# Mutating a nanobody against a Streptomyces immunity protein

The target is a contact-dependent growth inhibition system immunity protein from Streptomyces.

Target sequence: MRVPLGELSAADLRTLLSRQVALPYVLPFAVRLLIEEPLLDACFYEGDLLLAAVNAPASAWALLPEPGARLRAVITTLPEAMVAGLTRGAAEDLARFVARPEMLR

Starting nanobody, numbered sequentially along the chain: QVQLVETGGGLVQAGGSLRLSCAASGNTLNNYTVGWFRQAPGKQRELVAAIKVGGSTNYADSVKGRFTISRDNTKGSVYLQMNSLKPEDTAVYYCAAHDSNRGGPSSDYWGRGTQVTVSS

Backbone model:
Amino acid sequence: MRVPLGELSAADLRTLLSRQVALPYVLPFAVRLLIEEPLLDACFYEGDLLLAAVNAPASAWALLPEPGARLRAVITTLPEAMVAGLTRGAAEDLARFVARPEMLR
Amino acid sequence: QVQLVETGGGLVQAGGSLRLSCAASGNTLNNYTVGWFRQAPGKQRELVAAIKVGGSTNYADSVKGRFTISRDNTKGSVYLQMNSLKPEDTAVYYCAAHDSNRGGPSSDYWGRGTQVTVSS
Repeated sequence: MRVPLGELSAADLRTLLSRQVALPYVLPFAVRLLIEEPLLDACFYEGDLLLAAVNAPASAWALLPEPGARLRAVITTLPEAMVAGLTRGAAEDLARFVARPEMLR
Repeated sequence: QVQLVETGGGLVQAGGSLRLSCAASGNTLNNYTVGWFRQAPGKQRELVAAIKVGGSTNYADSVKGRFTISRDNTKGSVYLQMNSLKPEDTAVYYCAAHDSNRGGPSSDYWGRGTQVTVSS
């Protein structure tokens, strides 16, 4: 018996993202959570789900232009002070995702 | 690269206890947030418990009050004490570690897992 994706916790989604499992199906669910709580601490640290999502391969995001656009909008509205308070490298990862041209295809 | 080794799995009667240990091969887990995850056959891997470098913990609802995650910074190891075990706890248990100094999933490390089987 398979576990439905709707029963997966934020920690489960972060785990699937970090292991790159079923990304086209997992990313939209992760985006739904991130719209409501962009910096939620899913299991390891504040913003860990967000960072796992933006670090997903460009090829997976290419299949998901609308969820990608929603996440980009969320990231661009985050206060700089909140981003600066995240783990080292977070600001660079977020900036890289926002700068990605996939939304202009 | 960090290689994680889980020990302490096995077969136990319902109501019994087991203690799992996680250690990094040739290294310490003191700088890592560490989580225990489990995967039963046919199910997705799920978080059981996590402990941060500063000692704060969180648990899945299904294990609260029965399982305790702890850290021994002298040994550089992390433990999962599992009490009042139920057949539903049967799974392969995985240790995962995340480098506290780096964000993103590329700093996640996973062990090979240890089997826990709880018989009724």

All structures and changes in binding described here are computed predictions, not laboratory measurements.

## Thr33Asn and Gly103Val

With Thr33Asn and Gly103Val, would the binder be expected to hold the target more firmly?

Prediction: Yes, more firmly. In CDR1, Asn33 keeps threonine's packing against target Phe44 and adds a hydrogen bond to its backbone. In CDR3, Val103 trades glycine's backbone hydrogen bonds to target Thr87 and Arg88 for packing against target Leu51, Thr87, Gly89 and Ala90, a patch that seems to suit a compact hydrophobic side chain. Either mutation could explain the gain. This variant becomes the parent, the design on which further mutations are made.

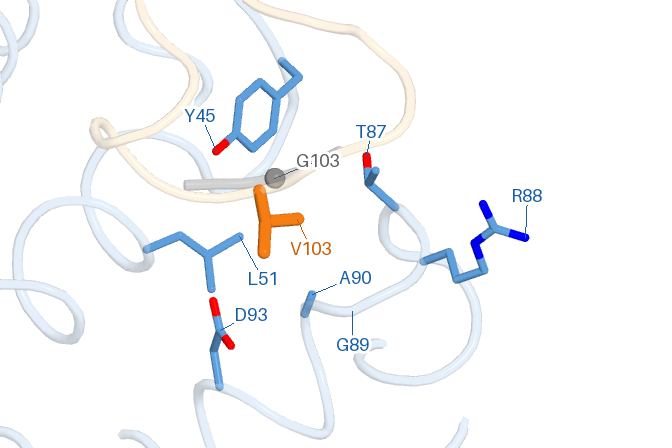
Gly103Val near target Leu51, Thr87, Gly89 and Ala90, with the old residue gray, the new one orange and target residues blue. Here and below, any dashes link polar atoms that lie close in one sampled model; the text follows the consensus of the predictions, so the two can differ.

## His98Asn and Arg102Ile

What do His98Asn and Arg102Ile do to predicted binding?

Prediction: They impair it. In CDR3, Asn98 still lies against target Phe44 and Tyr45, and residue 102 stays peripheral. Although binder Phe37 gains contact with target Thr15, CDR3 loses packing against target Ser18 and Ala90 and a hydrogen bond to target Tyr45. Histidine's ring may seat the loop better, but its effect is not isolated. The parent stays.

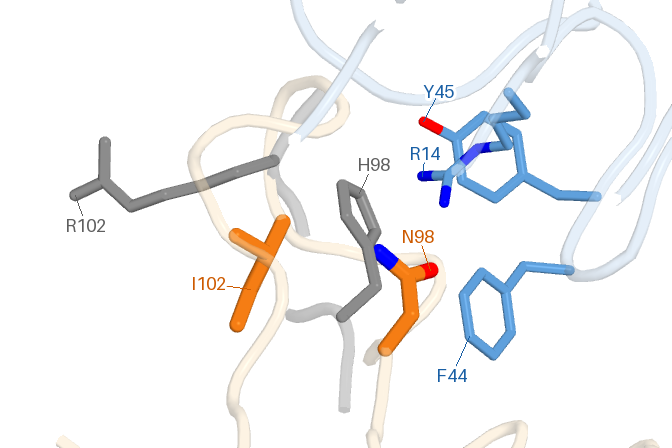
His98Asn and Arg102Ile with target Arg14, Phe44 and Tyr45.

## Gly104Ala and Asp108Gln

Do Gly104Ala and Asp108Gln reduce the binder's predicted hold?

Prediction: Yes, greatly. In the parent's CDR3, the Gly104 backbone hydrogen-bonds to target Tyr45, while Asp108 forms a salt bridge with target Arg14 and a hydrogen bond with target Ser18. The variant cannot be placed reliably on the target. Glutamine lacks the charge for that bridge, a plausible cause. Neither mutation is kept.

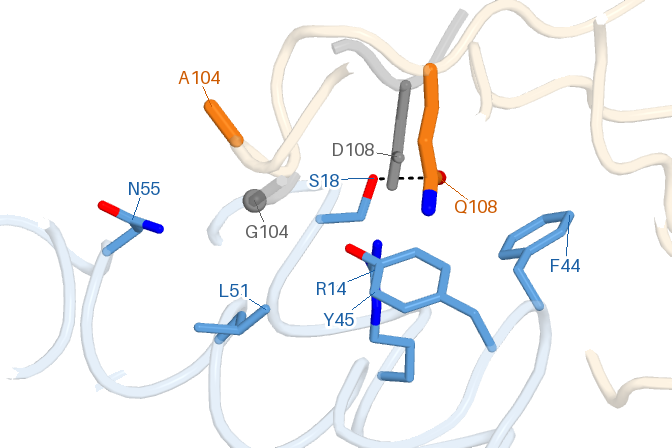
Asp108Gln and Gly104Ala with target Arg14, Ser18, Tyr45 and Asn55.

## Gly104Asn and Asp108Phe

Would Gly104Asn and Asp108Phe give a firmer modelled grip?

Prediction: No, a far weaker one, and no dependable binding arrangement emerges. Phenylalanine can reproduce neither aspartate's salt bridge to target Arg14 nor its hydrogen bond to target Ser18. Asparagine also adds bulk where the binder's backbone approaches target Tyr45. Both may contribute, and the parent is retained.

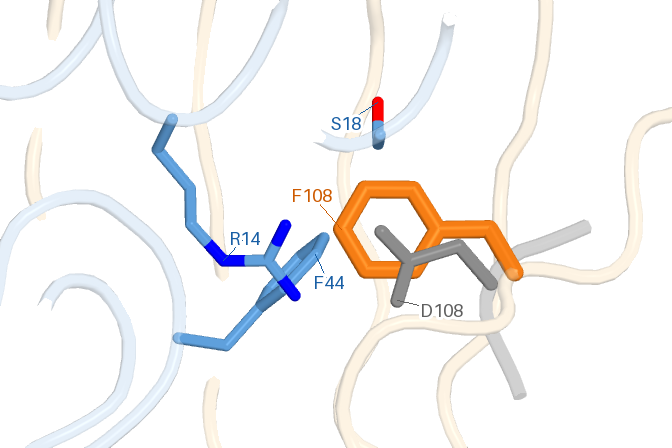
Asp108Phe with target Arg14, Ser18 and Phe44.

## Gly35Leu and His98Asp

How do Gly35Leu and His98Asp affect computed binding?

Prediction: They impair it severely. In the parent, CDR1's Gly35 grazes target Phe44, and His98 rests against target Phe44 and Tyr45. The variant's placement is uncertain, but leucine may crowd this aromatic loop, and burying a charged aspartate beside it is probably costly. Both mutations are dropped.

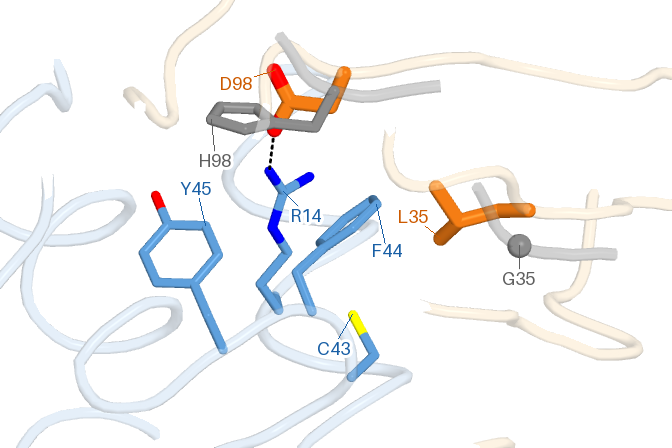
His98Asp and Gly35Leu with target Arg14, Cys43, Phe44 and Tyr45.

## Val103Leu and Asp108Leu

Are Val103Leu and Asp108Leu expected to loosen the binder's hold?

Prediction: Yes, sharply, leaving no trustworthy model of the contacts. Leu108 cannot pair with the charge of target Arg14, and Leu103 may fit the patch around target Leu51 less neatly than the shorter valine. Loss of binder Asp108 is now common to three large setbacks, though never tested alone. The parent stands.

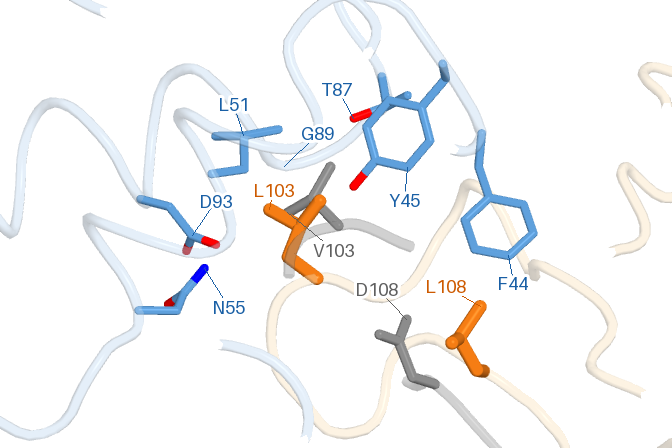
Val103Leu and Asp108Leu with target Phe44, Tyr45, Leu51 and Thr87.

## Gly35Phe and Ala96Ser

If the binder carries Gly35Phe and Ala96Ser, is its predicted hold firmer?

Prediction: No, it is much weaker. Binder Gly35 and CDR3's Ala96 both skim target Phe44 in the parent, whereas the variant finds no convincing position. A second aromatic ring may not fit there, and serine puts a hydroxyl beside a nonpolar surface. Neither is carried forward.

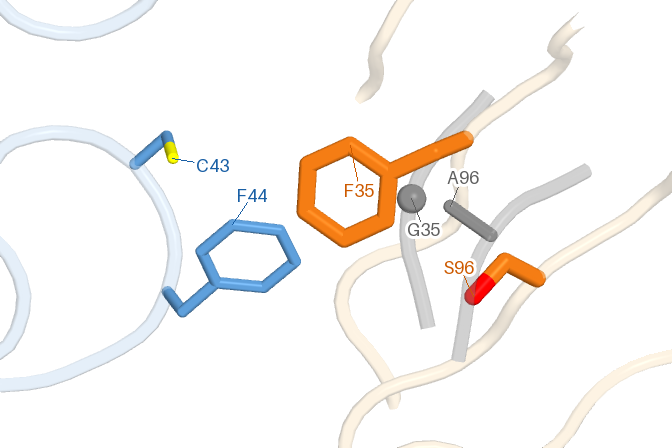
Gly35Phe and Ala96Ser with target Cys43 and Phe44.

## Gly35Thr and Val103Lys

What is the expected effect of Gly35Thr and Val103Lys on binding?

Prediction: They impair it, and the new contacts are too uncertain to interpret. Threonine adds a small branched side chain near target Phe44. Lysine replaces the valine nestled against target Leu51 and Ala90 with a long, charged chain, probably a poor match for that patch. The parent is unchanged.

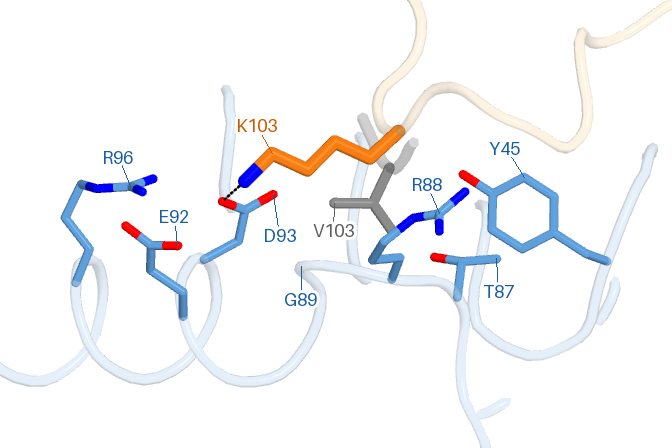
Val103Lys with target Tyr45, Thr87, Glu92 and Asp93.

## Gly35Thr and Gly104Ala

Do Gly35Thr and Gly104Ala weaken the modelled hold?

Prediction: No, it becomes firmer. Binder Thr35 hydrogen-bonds to the backbone of target Cys43, where glycine offers no side chain. Ala104 gives up glycine's bond to target Tyr45 and only brushes target Arg14 and Asn55. Among other adjustments, binder Ala96 settles against target Phe44 and binder His98 bonds to target Arg14, while binder Phe37 shifts from target Phe44 to Ala11.

This variant becomes the parent. Since both mutations are tolerated here, their earlier partners, Val103Lys and Asp108Gln, look like the main causes of those setbacks.

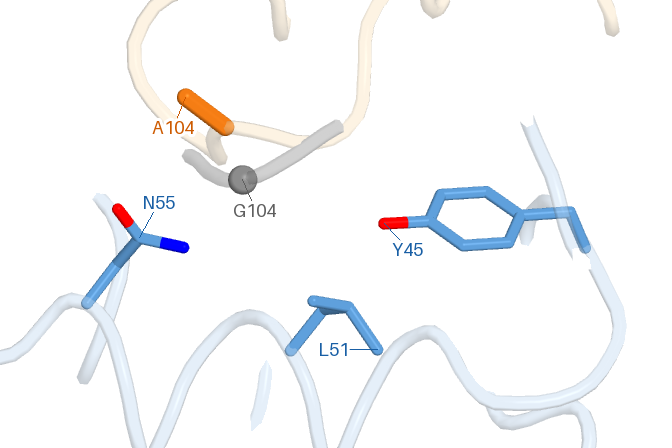
Gly104Ala with target Tyr45, Leu51 and Asn55.

## Asn31Asp and Ala104Tyr

Would Asn31Asp and Ala104Tyr tighten the predicted hold?

Prediction: No, they loosen it greatly. CDR1's residue 31 has no consistent target contact in either form. Tyr104 reaches target Ser18, Ala52 and Asn55, the helical surface that binder Pro105 already uses. Hydrogen bonds from Pro105 to target Ser18 and from binder His98 to target Arg14 disappear, suggesting that the large ring disturbs its own loop. The parent stays.

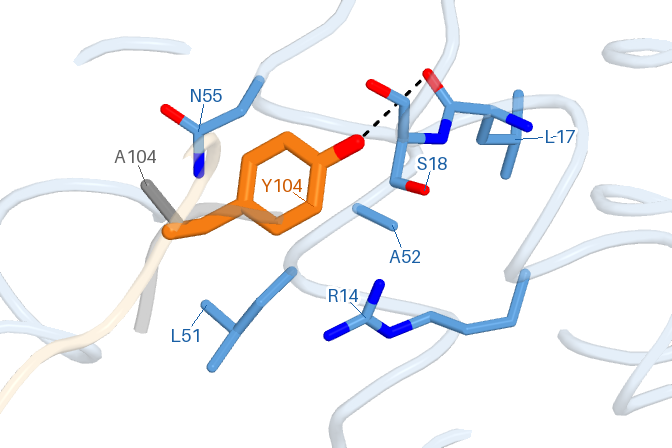
Ala104Tyr with target Arg14, Ser18, Ala52 and Asn55.

## Ser100Asp and Asp108Trp

What do Ser100Asp and Asp108Trp do to modelled binding?

Prediction: They impair it, and the binder docks differently. The salt bridge to target Arg14 is gone, and Trp108 instead lies against target Tyr45, Leu86 and Thr87, hydrogen-bonding to the backbone of target Gly85. CDR3's residue 100, formerly just touching target Thr87, now brings a negative charge near target Glu46. The new packing apparently cannot offset these poorer charge interactions. Neither mutation is kept.

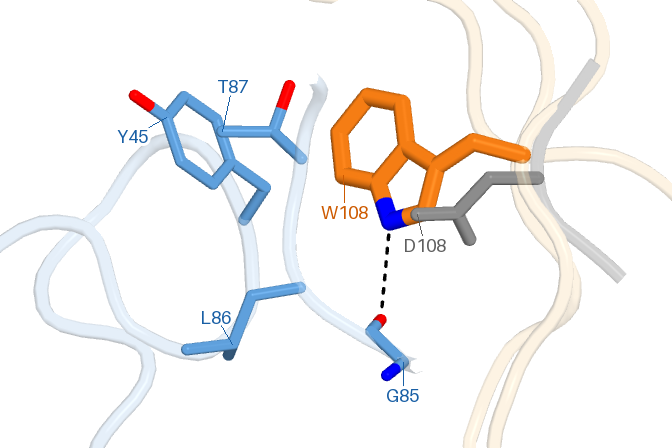
Asp108Trp with target Tyr45, Gly85, Leu86 and Thr87, the old binder overlaid on the new pose.

## Asn101Gly and Pro105Glu

Is the computed hold reduced by Asn101Gly and Pro105Glu?

Prediction: Yes, drastically, with no reliable docking. In the parent's CDR3, Asn101 hardly meets target Arg88, but Pro105 fits against target Ser18, Ala52 and Asn55. Glutamate replaces that rigid ring with a flexible, charged chain, and glycine may slacken the loop further. Both are discarded.

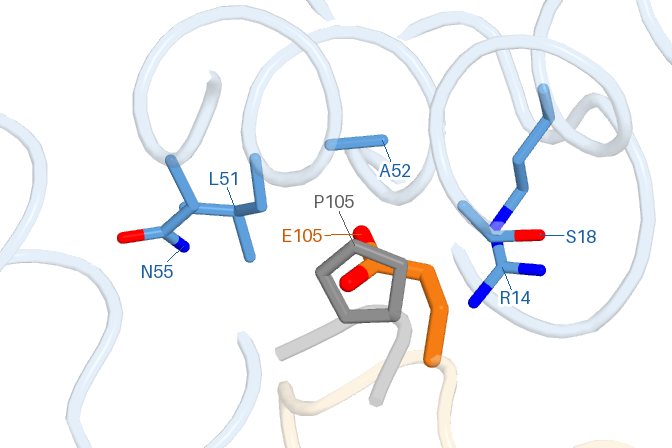
Pro105Glu with target Ser18, Ala52 and Asn55.

## Asn101Arg and Val103Tyr

With Asn101Arg and Val103Tyr, would the binder be predicted to hold on more firmly?

Prediction: No, less firmly. Binder Arg101 makes no lasting contact. Tyr103 keeps the backbone bond to target Tyr45 and adds a hydrogen bond to target Asp93, but loses valine's packing against target Leu51, Thr87 and Ala90. A snug fit seems to matter more here than an extra polar bond. The parent is retained.

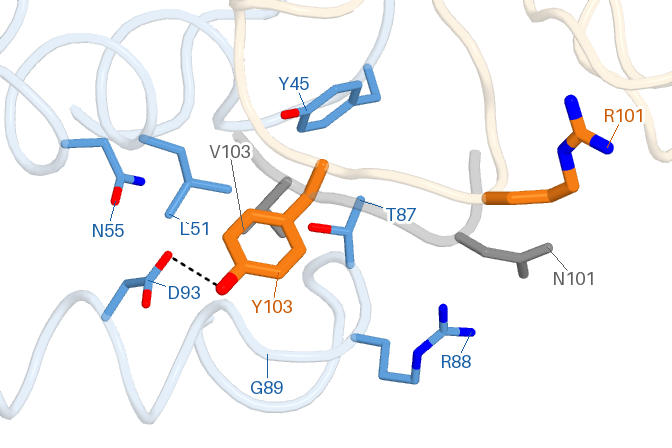
Val103Tyr and Asn101Arg with target Tyr45, Leu51, Arg88, Gly89 and Asp93.

## Thr35Val and Arg102Tyr

How do Thr35Val and Arg102Tyr change expected binding?

Prediction: They enhance it. Valine resembles threonine with a methyl in place of the hydroxyl, and it exchanges the bond to target Cys43 for packing against target Cys43 and Phe44. Tyr102, like the arginine before it, has only glancing contact. Framework residues Gln44, Arg45 and Trp110 gain packing against target Val3, Thr15 and Ser18, respectively. A better nonpolar fit at binder position 35 is plausible, though the mutations are not separated. Both enter the new parent.

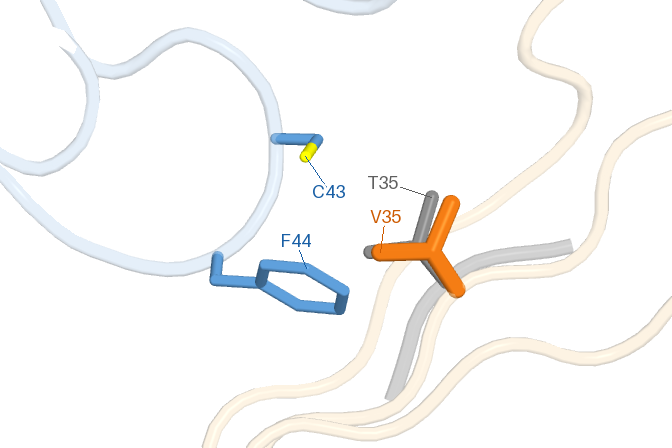
Thr35Val with target Cys43 and Phe44.

## Lys52Tyr and Ala96Val

Do Lys52Tyr and Ala96Val lessen the predicted grip?

Prediction: Yes, by a wide margin, and the variant's position is unresolved. In the parent, CDR2's Lys52 forms a salt bridge with target Asp41, bonds to the backbone of target Cys43 and lies along target Phe44. Tyrosine cannot supply that charge, while Val96 may crowd the same phenylalanine. The parent stands.

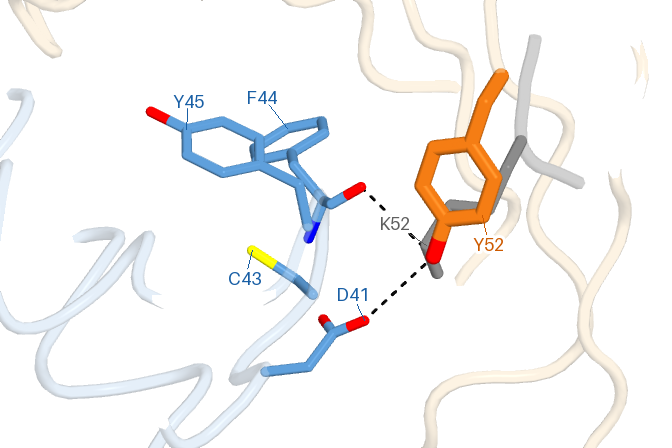
Lys52Tyr with target Asp41, Cys43, Phe44 and Tyr45.

## Val35Gly and Val103Gly

Would Val35Gly and Val103Gly make the computed hold firmer?

Prediction: No, far weaker. Without their side chains, binder positions 35 and 103 merely graze target Phe44 and Arg88, respectively. The binder shifts, its Gln44 leaves target Val3 and Glu7, and its Arg45 approaches the like-charged target Arg19. This supports the value of the two valines together without showing which matters more. The parent keeps both.

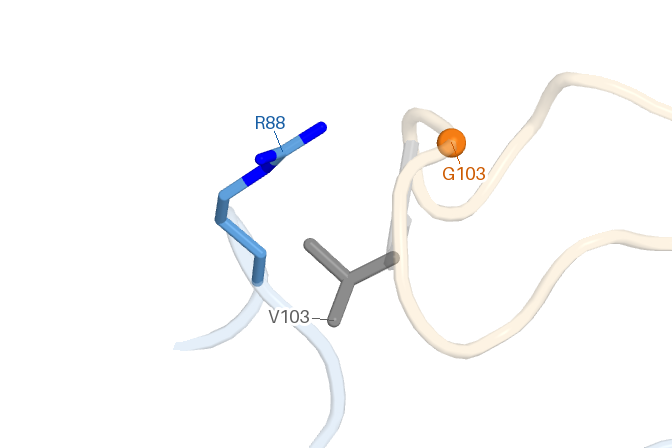
Val103Gly with target Arg88, the old binder overlaid on the new pose.

## Ala50Trp and Ala96Thr

What do Ala50Trp and Ala96Thr do to predicted binding?

Prediction: They leave it about the same. Despite its size, CDR2's Trp50 has as little contact with target Cys43 as alanine does. Binder Thr96 eases away from target Phe44, while binder Lys52 gains a hydrogen bond to that residue's backbone. Small gains and losses may cancel, and the parent is not replaced.

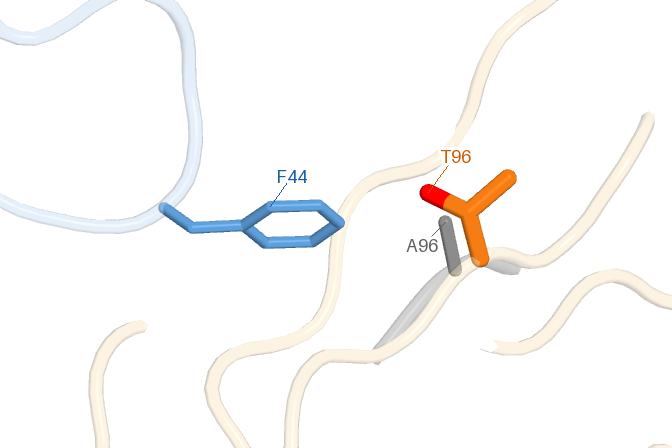
Ala96Thr with target Phe44.

## Ala104His and Asp108Trp

Are Ala104His and Asp108Trp expected to reduce the hold?

Prediction: Yes, greatly. The binder adopts a different orientation, in which His104 has no stable partner. Trp108 again abandons target Arg14 for the surface around target Tyr45 and Thr87. Both variants containing Trp108 dock differently from their parents, which suggests that this mutation drives the move. Neither mutation is kept.

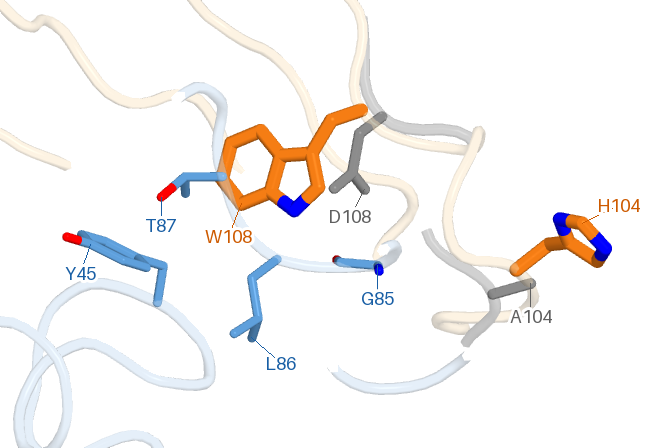
Asp108Trp and Ala104His with target Tyr45, Gly85, Leu86 and Thr87, the old binder overlaid on the new pose.

## What this target wants from a binder

The best design overall is the Thr35Val and Arg102Tyr variant, predicted to bind far better than the starting nanobody, with a confidently modelled interface. Relative to the start, it carries Thr33Asn, Gly35Val, Arg102Tyr, Gly103Val and Gly104Ala.

Final sequence: QVQLVETGGGLVQAGGSLRLSCAASGNTLNNYNVVWFRQAPGKQRELVAAIKVGGSTNYADSVKGRFTISRDNTKGSVYLQMNSLKPEDTAVYYCAAHDSNYVAPSSDYWGRGTQVTVSS

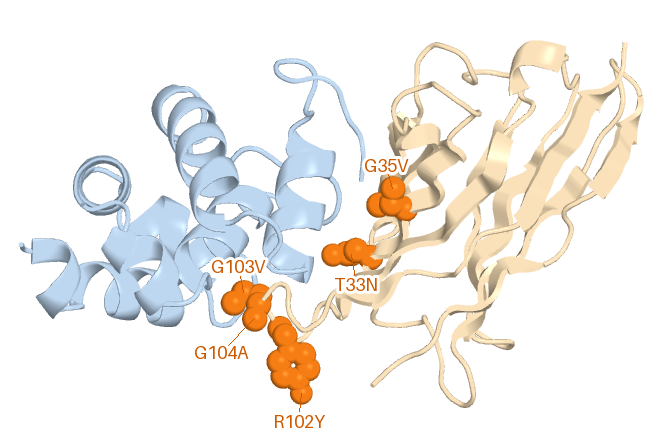
The final complex, with the target pale blue, the binder pale orange and side chains that differ from the start as orange spheres.

The predictions favor surrounding target Phe44 with binder Asn33, Val35, Lys52, Ala96 and His98. In CDR3, they favor a compact hydrophobic valine at 103 against target Leu51 and Ala90, a small residue at 104 and proline at 105. Two charge pairs appear to anchor the interface: binder Lys52 with target Asp41, and binder Asp108 with target Arg14. The framework adds contacts, including a salt bridge from its Arg45 to target Asp12.

The predictions disfavor removing the charge at binder position 52 or 108, replacing His98 or Pro105, and putting large side chains at 35, 103 or 104. Bulk is tolerated at the peripheral positions 50 and 102. Because every variant changes two residues, these preferences for individual positions remain inferences.